The site on the addiction module toxin RelE poses a problem of mixed chemistry. Its largely helical surface sets aliphatic and aromatic side chains among several acids and a lysine, so a binder has to cover greasy patches while compensating any charged groups it takes out of water. The binder here is a nanobody (VHH).

Target sequence: MLCVLDCWSGCVQLKIEWSETALQNLDEIIGYIFEANPTAALSMIDLVKDAAQNLAAMPYLGRIGRCSGTRELIVHPNYIIVYKVNIYSIVIVNVLHTRQLYPTI

Starting nanobody: QVQLQESGGGLVQPGGSLRLSCAASGYTSRIFSMNWVRQAPGEGREWVSGINASNGKTYYADSVKGRFTIARDNVKNTLYLLMDSLKSDDTAVYYCARLEFDPDLGVPHQYWGQGTQVTVSS

The predicted pose of the binder on its target:
């Protein structure tokens, strides 16, 4: 059974999808943090996981994004998730450092 | 989903050595890092050592540099921690931790083993 209608009852969540760009940028971000502070990389992966799951349950939690049709969620003072909301899914289209210039998506 | 199982812990005298192993099984995908993390009684978790999966470089906490060596065996899908010159303050439960993308959940995830006890008698 696909649970998509009501995350508050514990059974309804949107599907989480990731663009290849988002996965590649996440890999680069985690590798960069790991080089400087491995403990911070561990913490950062948990923050990204929790943020994505929160968006699946509460898709409008993030602010309206700079690119048309996107929203943004700050997951760390230096990092944001850029995503779109579909009927049955959210699509994470990028993970960016907050000082990066975009829209490049 | 990956499953992790640690082994090799035990009771050892100060100055002694142990080798910990972490066997990985199940489905794996994009791996970000592989790590050892320890927790002494009543303490928070302390990162000990890790491998950055993208470049293979190894890293160590200052408290263990020169005494511990992390290694991986990709054929056996096993992560090792060679611990030399053990001290009483190395006493802890040692956990294998792996950061990777979980394609079934659609999120990055930290996977943890059950832990193996290392006790260095004073």
């Amino acid at each position: 059974m696909l649970c998509v209608l009501d995350c508050w009852s514990g059974c309804v969540q949107l599907k989480i999808e990731w663009s290849e760009t988002a996965l590649q940028n996440l890999d680069e971000i985690i590798g960069y943090i790991f080089e400087a502070n491995p403990t911070a990389a561990l913490s950062m992966i948990d923050l990204v996981k929790d943020a994505a799951q929160n968006l699946a349950a509460m898709p409008y939690l993030g602010r309206i994004g700079r690119c048309s049709g996107t929203r943004e969620l700050i997951v760390h003072p230096n990092y944001i998730i850029v995503y779109k909301v579909n009927i049955y899914s959210i699509v994470i289209v990028n993970v960016l450092h907050t000082r990066q210039l975009y829209p490049t998506i | 989903q990956v499953q992790l199982q640690e082994s090799g812990g035990g009771l050892v005298q100060p100055g002694g050595s142990l080798r910990l192993s972490c066997a990985a099984s199940g489905y794996t995908s994009r791996i970000f890092s592989m790590n050892w993390v320890r927790q002494a009684p009543g303490e928070g978790r302390e990162w000990v050592s890790g491998i950055n999966a993208s470049n293979g470089k190894t890293y160590y906490a200052d408290s263990v540099k020169g005494r511990f060596t992390i290694a991986r065996d990709n054929v056996k899908n096993t992560l090792y921690l060679l611990m030399d010159s053990l001290k009483s303050d190395d006493t802890a439960v040692y956990y294998c931790a792996r950061l990777e993308f979980d394609p079934d959940l659609g999120v990055p995830h930290q996977y943890w083993g059950q832990g193996t006890q290392v006790t260095v008698s004073s």

All structures and binding effects are computed rather than measured, and they may be mistaken. Residues are numbered sequentially along each chain, without an antibody numbering scheme.

In the starting model, the nanobody's CDR1 lies along the target helix that runs through E20 and F34, CDR2 sits by target F34 and E35, and CDR3 spans target W18 and the helix bearing L42, I45 and K49. Every swap is made in the binder. Each mutant is compared with the reference, meaning the best design so far, which is initially the starting nanobody.

## Mutant 1: K57M

The CDR2 swap K57M scores far below the reference and is dropped. The lysine only grazes target E35, yet with methionine the nanobody has no reliably predicted placement. Removing a positive charge near an acid may contribute, but so faint a contact does not explain the size of the loss.

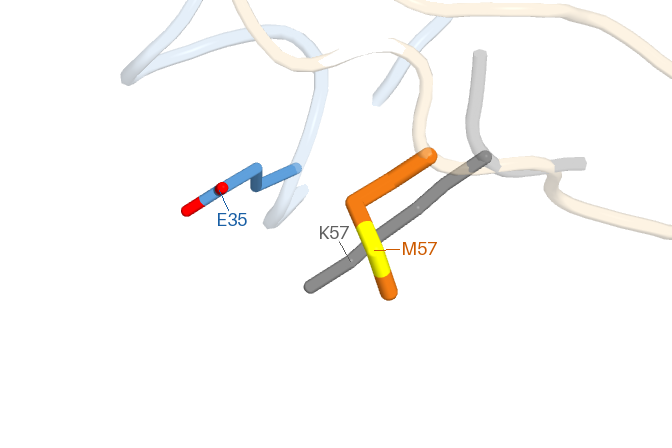
K57M beside target E35, with the old side chain in gray, the new one in orange and the target in blue. Throughout, dashed lines are the polar contacts of just the one model drawn; the text goes by what most predictions agree on, which may be fewer bonds.

## Mutant 2: N52Y

N52Y, also in CDR2, is predicted to bind much more tightly. The asparagine hardly reaches target G31, F34 and E35. Tyrosine lies against target I30, G31 and F34, and hydrogen bonds to the D27 side chain and the backbone of D27 and G31. Binder K57 also gains a salt bridge to target E35, although binder F32, L99 and P108 give up some nonpolar contact. The longer side chain probably closes a gap to the helix. This mutant becomes the reference.

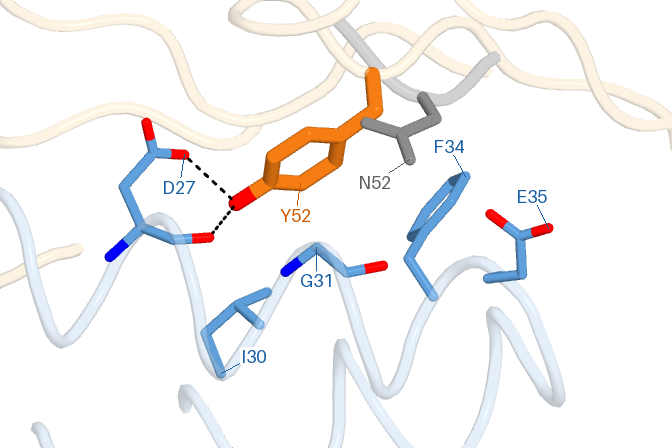
N52Y with target D27, I30, G31, F34 and E35.

## Mutant 3: Y59F

Removing a CDR2 hydroxyl with Y59F is predicted to be harmful. The ring still rests on target F34 and E35, but the hydrogen bond to E35 is gone. The likely cost is an acid left partly covered without that donor, and Y59 stays.

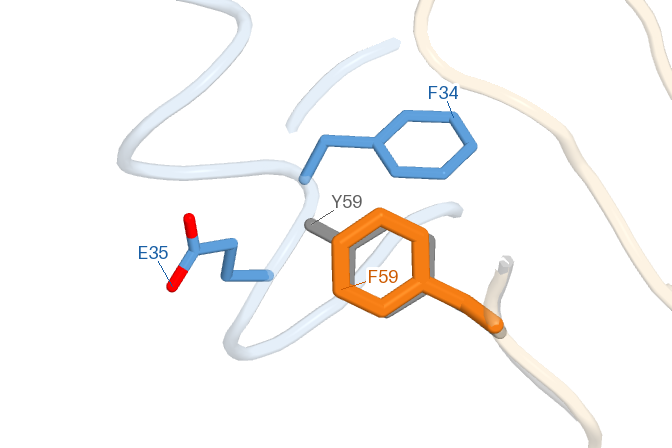
Y59F next to target F34 and E35.

## Mutant 4: V107D

In CDR3, V107D is predicted to destabilize the complex severely. Valine leans on target K49, whereas aspartate only brushes K49 and W18 and forms no salt bridge. Binder P108 gains a backbone hydrogen bond to target K49, while binder Y59 loses its bond to target E35. Much of a lysine is hydrocarbon, and this position seems better suited to covering that stalk than to pairing with its charge. The swap is discarded.

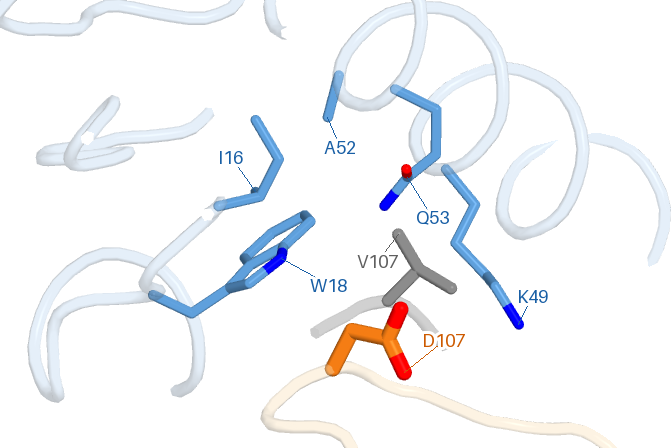
V107D among target I16, W18, K49, A52 and Q53.

## Mutant 5: Y52Q and V107Y

Together, Y52Q in CDR2 and V107Y in CDR3 score below the reference. Glutamine keeps the hydrogen bonds to target D27 but gives up the contacts with I30, G31 and F34. The new tyrosine reaches beyond target K49 to A52 and Q53, hydrogen bonding to the latter. Elsewhere, binder S33 and N35 come away from target F34, and binder Y59 loses its bond to target E35. Thinner coverage of F34 may matter, but this pair cannot assign the loss to either swap. The reference stands.

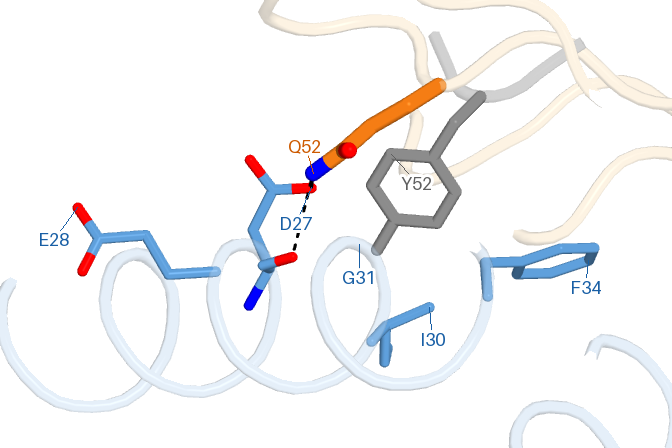
The Y52Q swap of the pair, with target D27, E28, I30, G31 and F34.

## Mutant 6: Y52Q

On its own, Y52Q is predicted to be harmless, scoring about level with the reference. Glutamine again bonds to the side chain and backbone of target D27. The ring's contacts disappear, but binder F32, L99 and P108 pick up target I30, L42 and L26, respectively. This suggests that the bonds to D27 are the main requirement at binder position 52, and that other residues can make up for the ring. With no gain on offer, Y52 is retained.

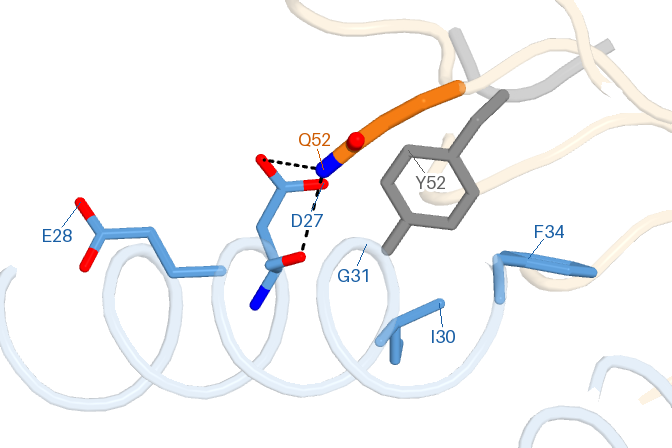
Y52Q alone, with target D27, E28, I30, G31 and F34.

## Mutant 7: K57Q

The K57Q mutant is predicted to bind more weakly. In the reference, this CDR2 lysine forms a salt bridge with target E35, while neutral glutamine finds no lasting partner. The hydrogen bond from binder Y59 to the same acid also goes. A long, positive side chain appears to suit this spot, and K57 is kept.

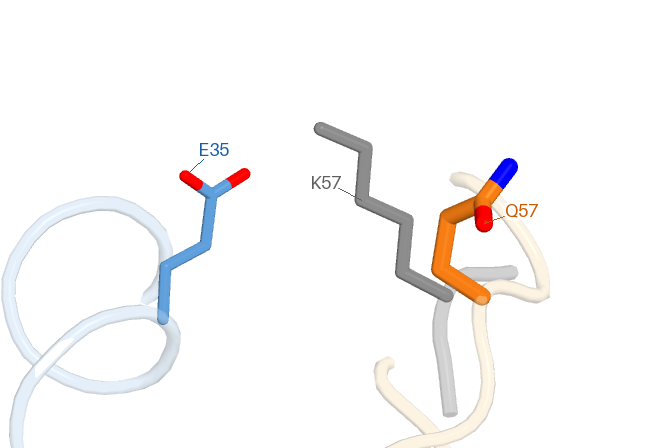
K57Q near target E35.

## Mutant 8: F101M

F101M in CDR3 is predicted to destabilize the complex. Both side chains touch target W18 and L23, and binder P108 even adds contact with target K49, so the contacts alone do not explain the result. A rigid ring may fit against tryptophan better than a flexible chain does. F101 remains.

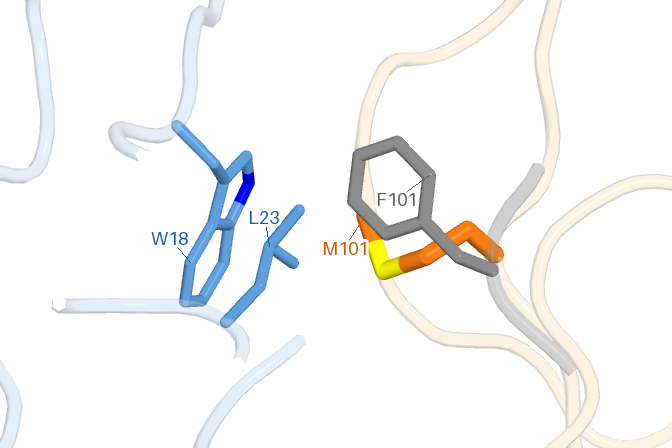
F101M with target W18 and L23.

## Mutant 9: V107Y

Made singly, V107Y scores above the reference. Valine meets only target K49, while tyrosine covers K49, A52 and Q53 and hydrogen bonds to Q53. Binder P108 also regains target L26. The broader coverage seems to outweigh the losses, which include hydrogen bonds from binder Y59 and H109 to target E35 and K49.

V107Y joins N52Y in the reference. The same swap scores below the earlier reference when paired with the otherwise harmless Y52Q, so these predicted effects do not simply add.

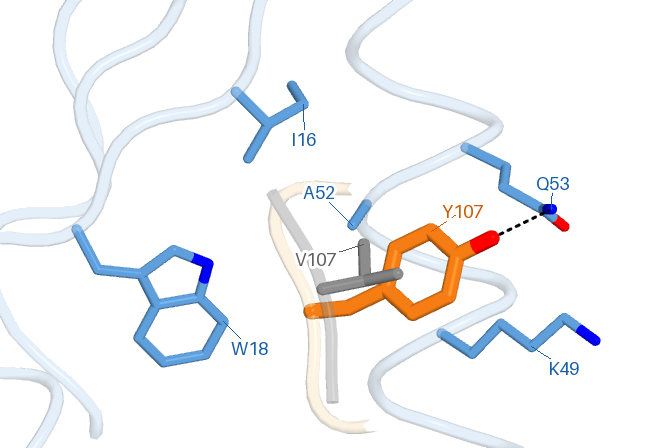
V107Y among target I16, W18, K49, A52 and Q53.

## Mutant 10: K57H and G106M

Combining K57H in CDR2 with G106M in CDR3 is predicted to be very harmful. Histidine, shorter and mostly uncharged, loses the salt bridge to target E35. The glycine's backbone hydrogen bond to target W18 gives way to a glancing touch from methionine, and binder S54 loses its bond to target D27. Each swap removes a polar link, so either could be responsible. Neither is carried forward.

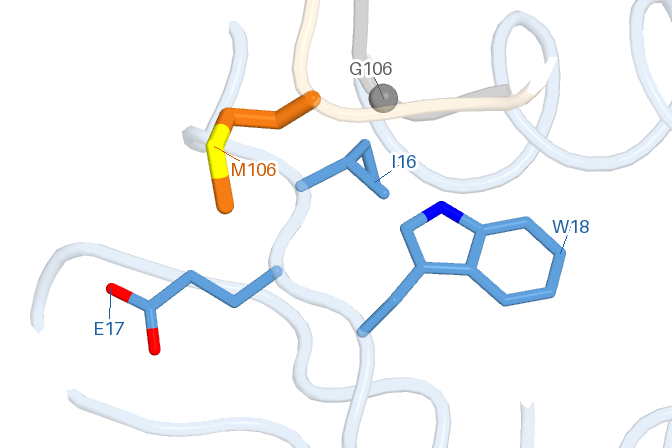
The G106M swap of the pair, with target I16, E17 and W18.

## Mutant 11: Y52R

With Y52R in CDR2, the nanobody is predicted to bind far more weakly. Arginine forms a salt bridge with target D27 and still touches G31, but it lacks tyrosine's bonds to the helix backbone and its contacts with I30 and F34. Binder R30 meanwhile loses its own bridge to target D27, so one ion pair merely replaces another. Tyrosine and glutamine both bond to the D27 backbone, which may be what arginine is missing. Y52 stays.

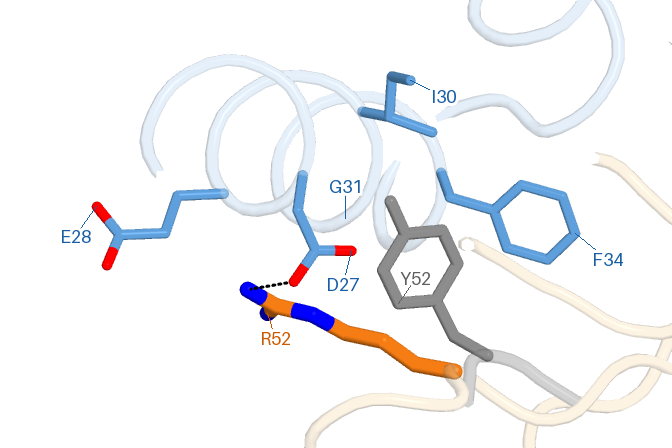
Y52R facing target D27, E28, I30, G31 and F34.

## Mutant 12: R30H and G106D

R30H in CDR1 and G106D in CDR3 jointly score far below the reference. Arginine bridges to target E20 and D27 and lies against L23, whereas histidine just skims D27. Aspartate hydrogen bonds to the backbone of target W18, the residue glycine engages, but binder F101 loses contact with it. Binder Y52 and S54 also shed hydrogen bonds to the helix. The lost salt bridges are a plausible cause, though neither swap is isolated, and both are dropped.

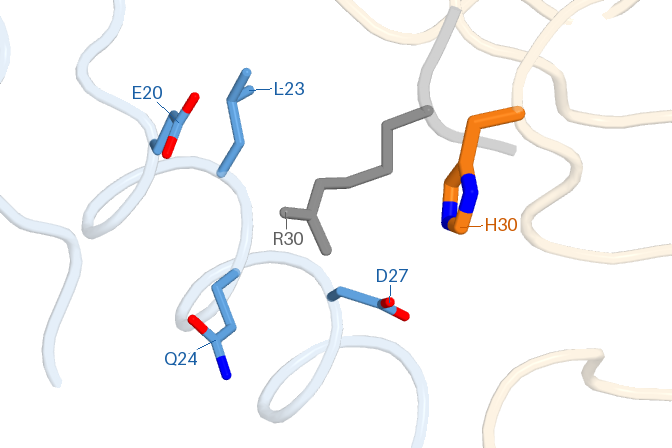
The R30H swap of the pair, with target E20, L23, Q24 and D27.

## Mutant 13: S33L

S33L in CDR1 leaves predicted binding essentially unchanged. Serine and leucine both sit against target F34, and binder Y59 adds a contact with target P38. The larger side chain finds no new partner, which suggests that bulk is tolerated here without being useful. The reference keeps serine.

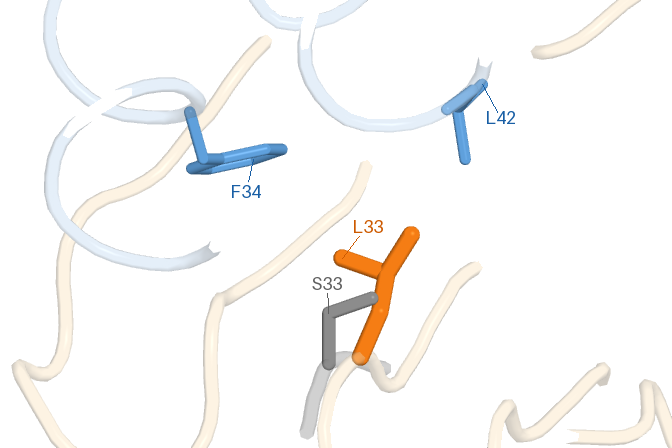
S33L with target F34 and L42.

## Mutant 14: S33A and Q110I

The pairing of S33A in CDR1 and Q110I in CDR3 is predicted to stabilize the complex. Alanine preserves serine's contact with target F34. Glutamine scarcely reaches target L42 in the reference, while isoleucine nestles against L42 and I45. Binder F32 and L99 also gain contact with the patch formed by target L26, L42 and I45, although binder R30 loses its bridge to target D27. A better hydrophobic fit is the likely explanation, but neither swap is tested alone. Both enter the reference.

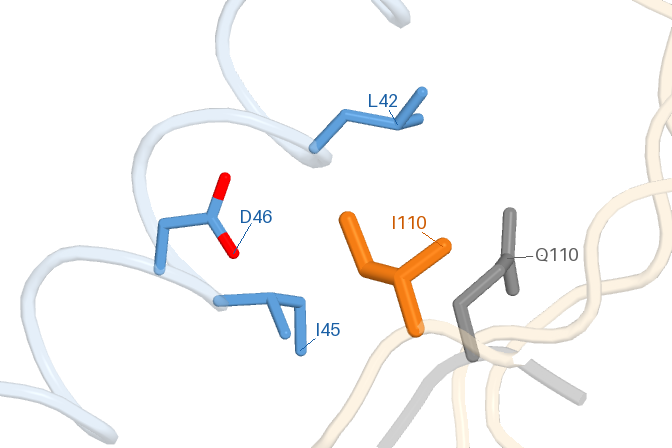
The Q110I swap of the pair, with target L42, I45 and D46.

## Mutant 15: F32H

A large loss of binding is predicted for F32H in CDR1. Phenylalanine spans target L26, D27 and I45, and histidine holds only D27. Binder A33 also leaves target F34, and binder Y52 loses a hydrogen bond to target D27. The smaller, more polar ring is probably a poor match for the aliphatic residues, so F32 is kept.

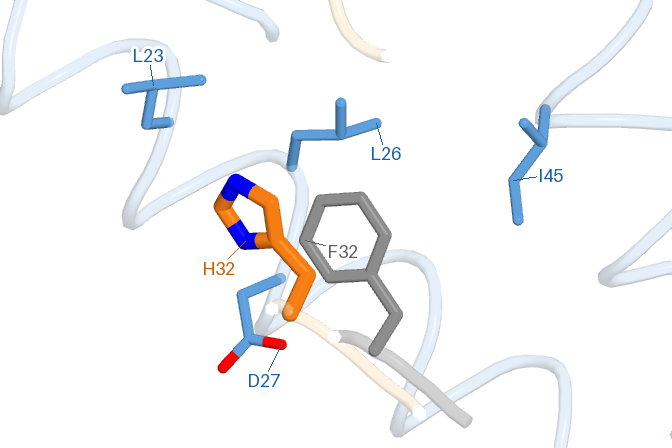
F32H amid target L23, L26, D27 and I45.

## Mutant 16: F32W and H109Y

F32W in CDR1 with H109Y in CDR3 is predicted to destabilize the complex greatly. Tryptophan meets the same target residues as phenylalanine: L26, D27 and I45. Tyrosine rests against target K49 without histidine's hydrogen bond, and binder P108 loses target L26. Crowding by the larger rings or the missing bond may contribute, but these modest changes do not account for so large an effect or single out either swap. The reference is unchanged.

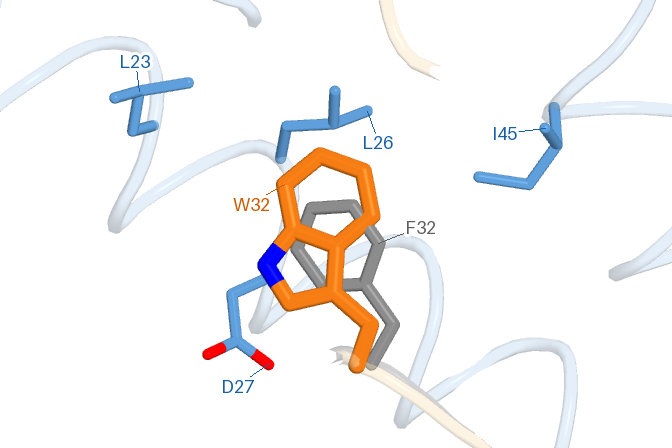
The F32W swap of the pair, with target L23, L26, D27 and I45.

## The resulting design and what RelE favors

The best design overall carries S33A, N52Y, V107Y and Q110I. It scores far above the start, and its interface is confidently predicted.

Final nanobody: QVQLQESGGGLVQPGGSLRLSCAASGYTSRIFAMNWVRQAPGEGREWVSGIYASNGKTYYADSVKGRFTIARDNVKNTLYLLMDSLKSDDTAVYYCARLEFDPDLGYPHIYWGQGTQVTVSS

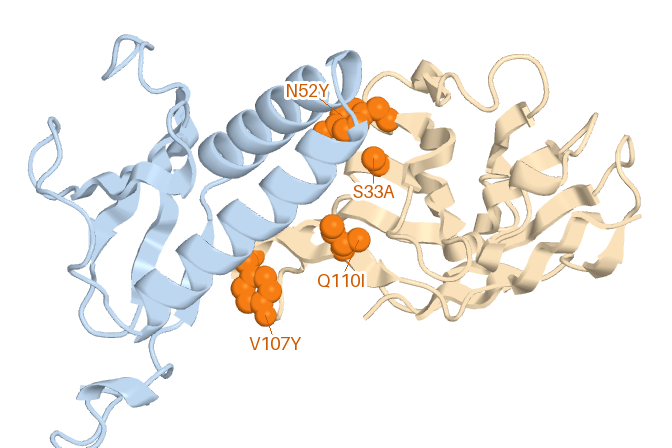
The whole final complex, with the target in pale blue, the binder in pale orange and side chains that differ from the start as orange spheres.

The predictions favor a hydrophobic center. Phenylalanines at binder positions 32 and 101 cover target L26 and I45, and W18 and L23, respectively, while binder L99, P108 and I110 line the helix from target L42 to V48. At binder position 107, tyrosine extends that coverage over target K49 to Q53. Binder position 33, against target F34, is permissive, accepting serine, leucine or, alongside I110, alanine.

Around this center, the models favor well-placed polar groups. Binder position 52 does best with a neutral side chain long enough to bond to both the backbone and side chain of target D27, with tyrosine preferred when Y107 is present. Binder K57 and Y59 suit target E35, even though the lysine's salt bridge is not evident in the final model. Binder R30, G106 and H109, which engage target E20, W18 and K49, are worth keeping, though they are changed only in paired swaps.

The predictions argue against histidine at binder position 32, methionine at 101, removing the lysine at 57 or the hydroxyl at 59, and adding a charge at 52 or 107 merely because an opposite charge lies nearby. They also favor checking every combination, since swaps that are acceptable separately can score poorly together.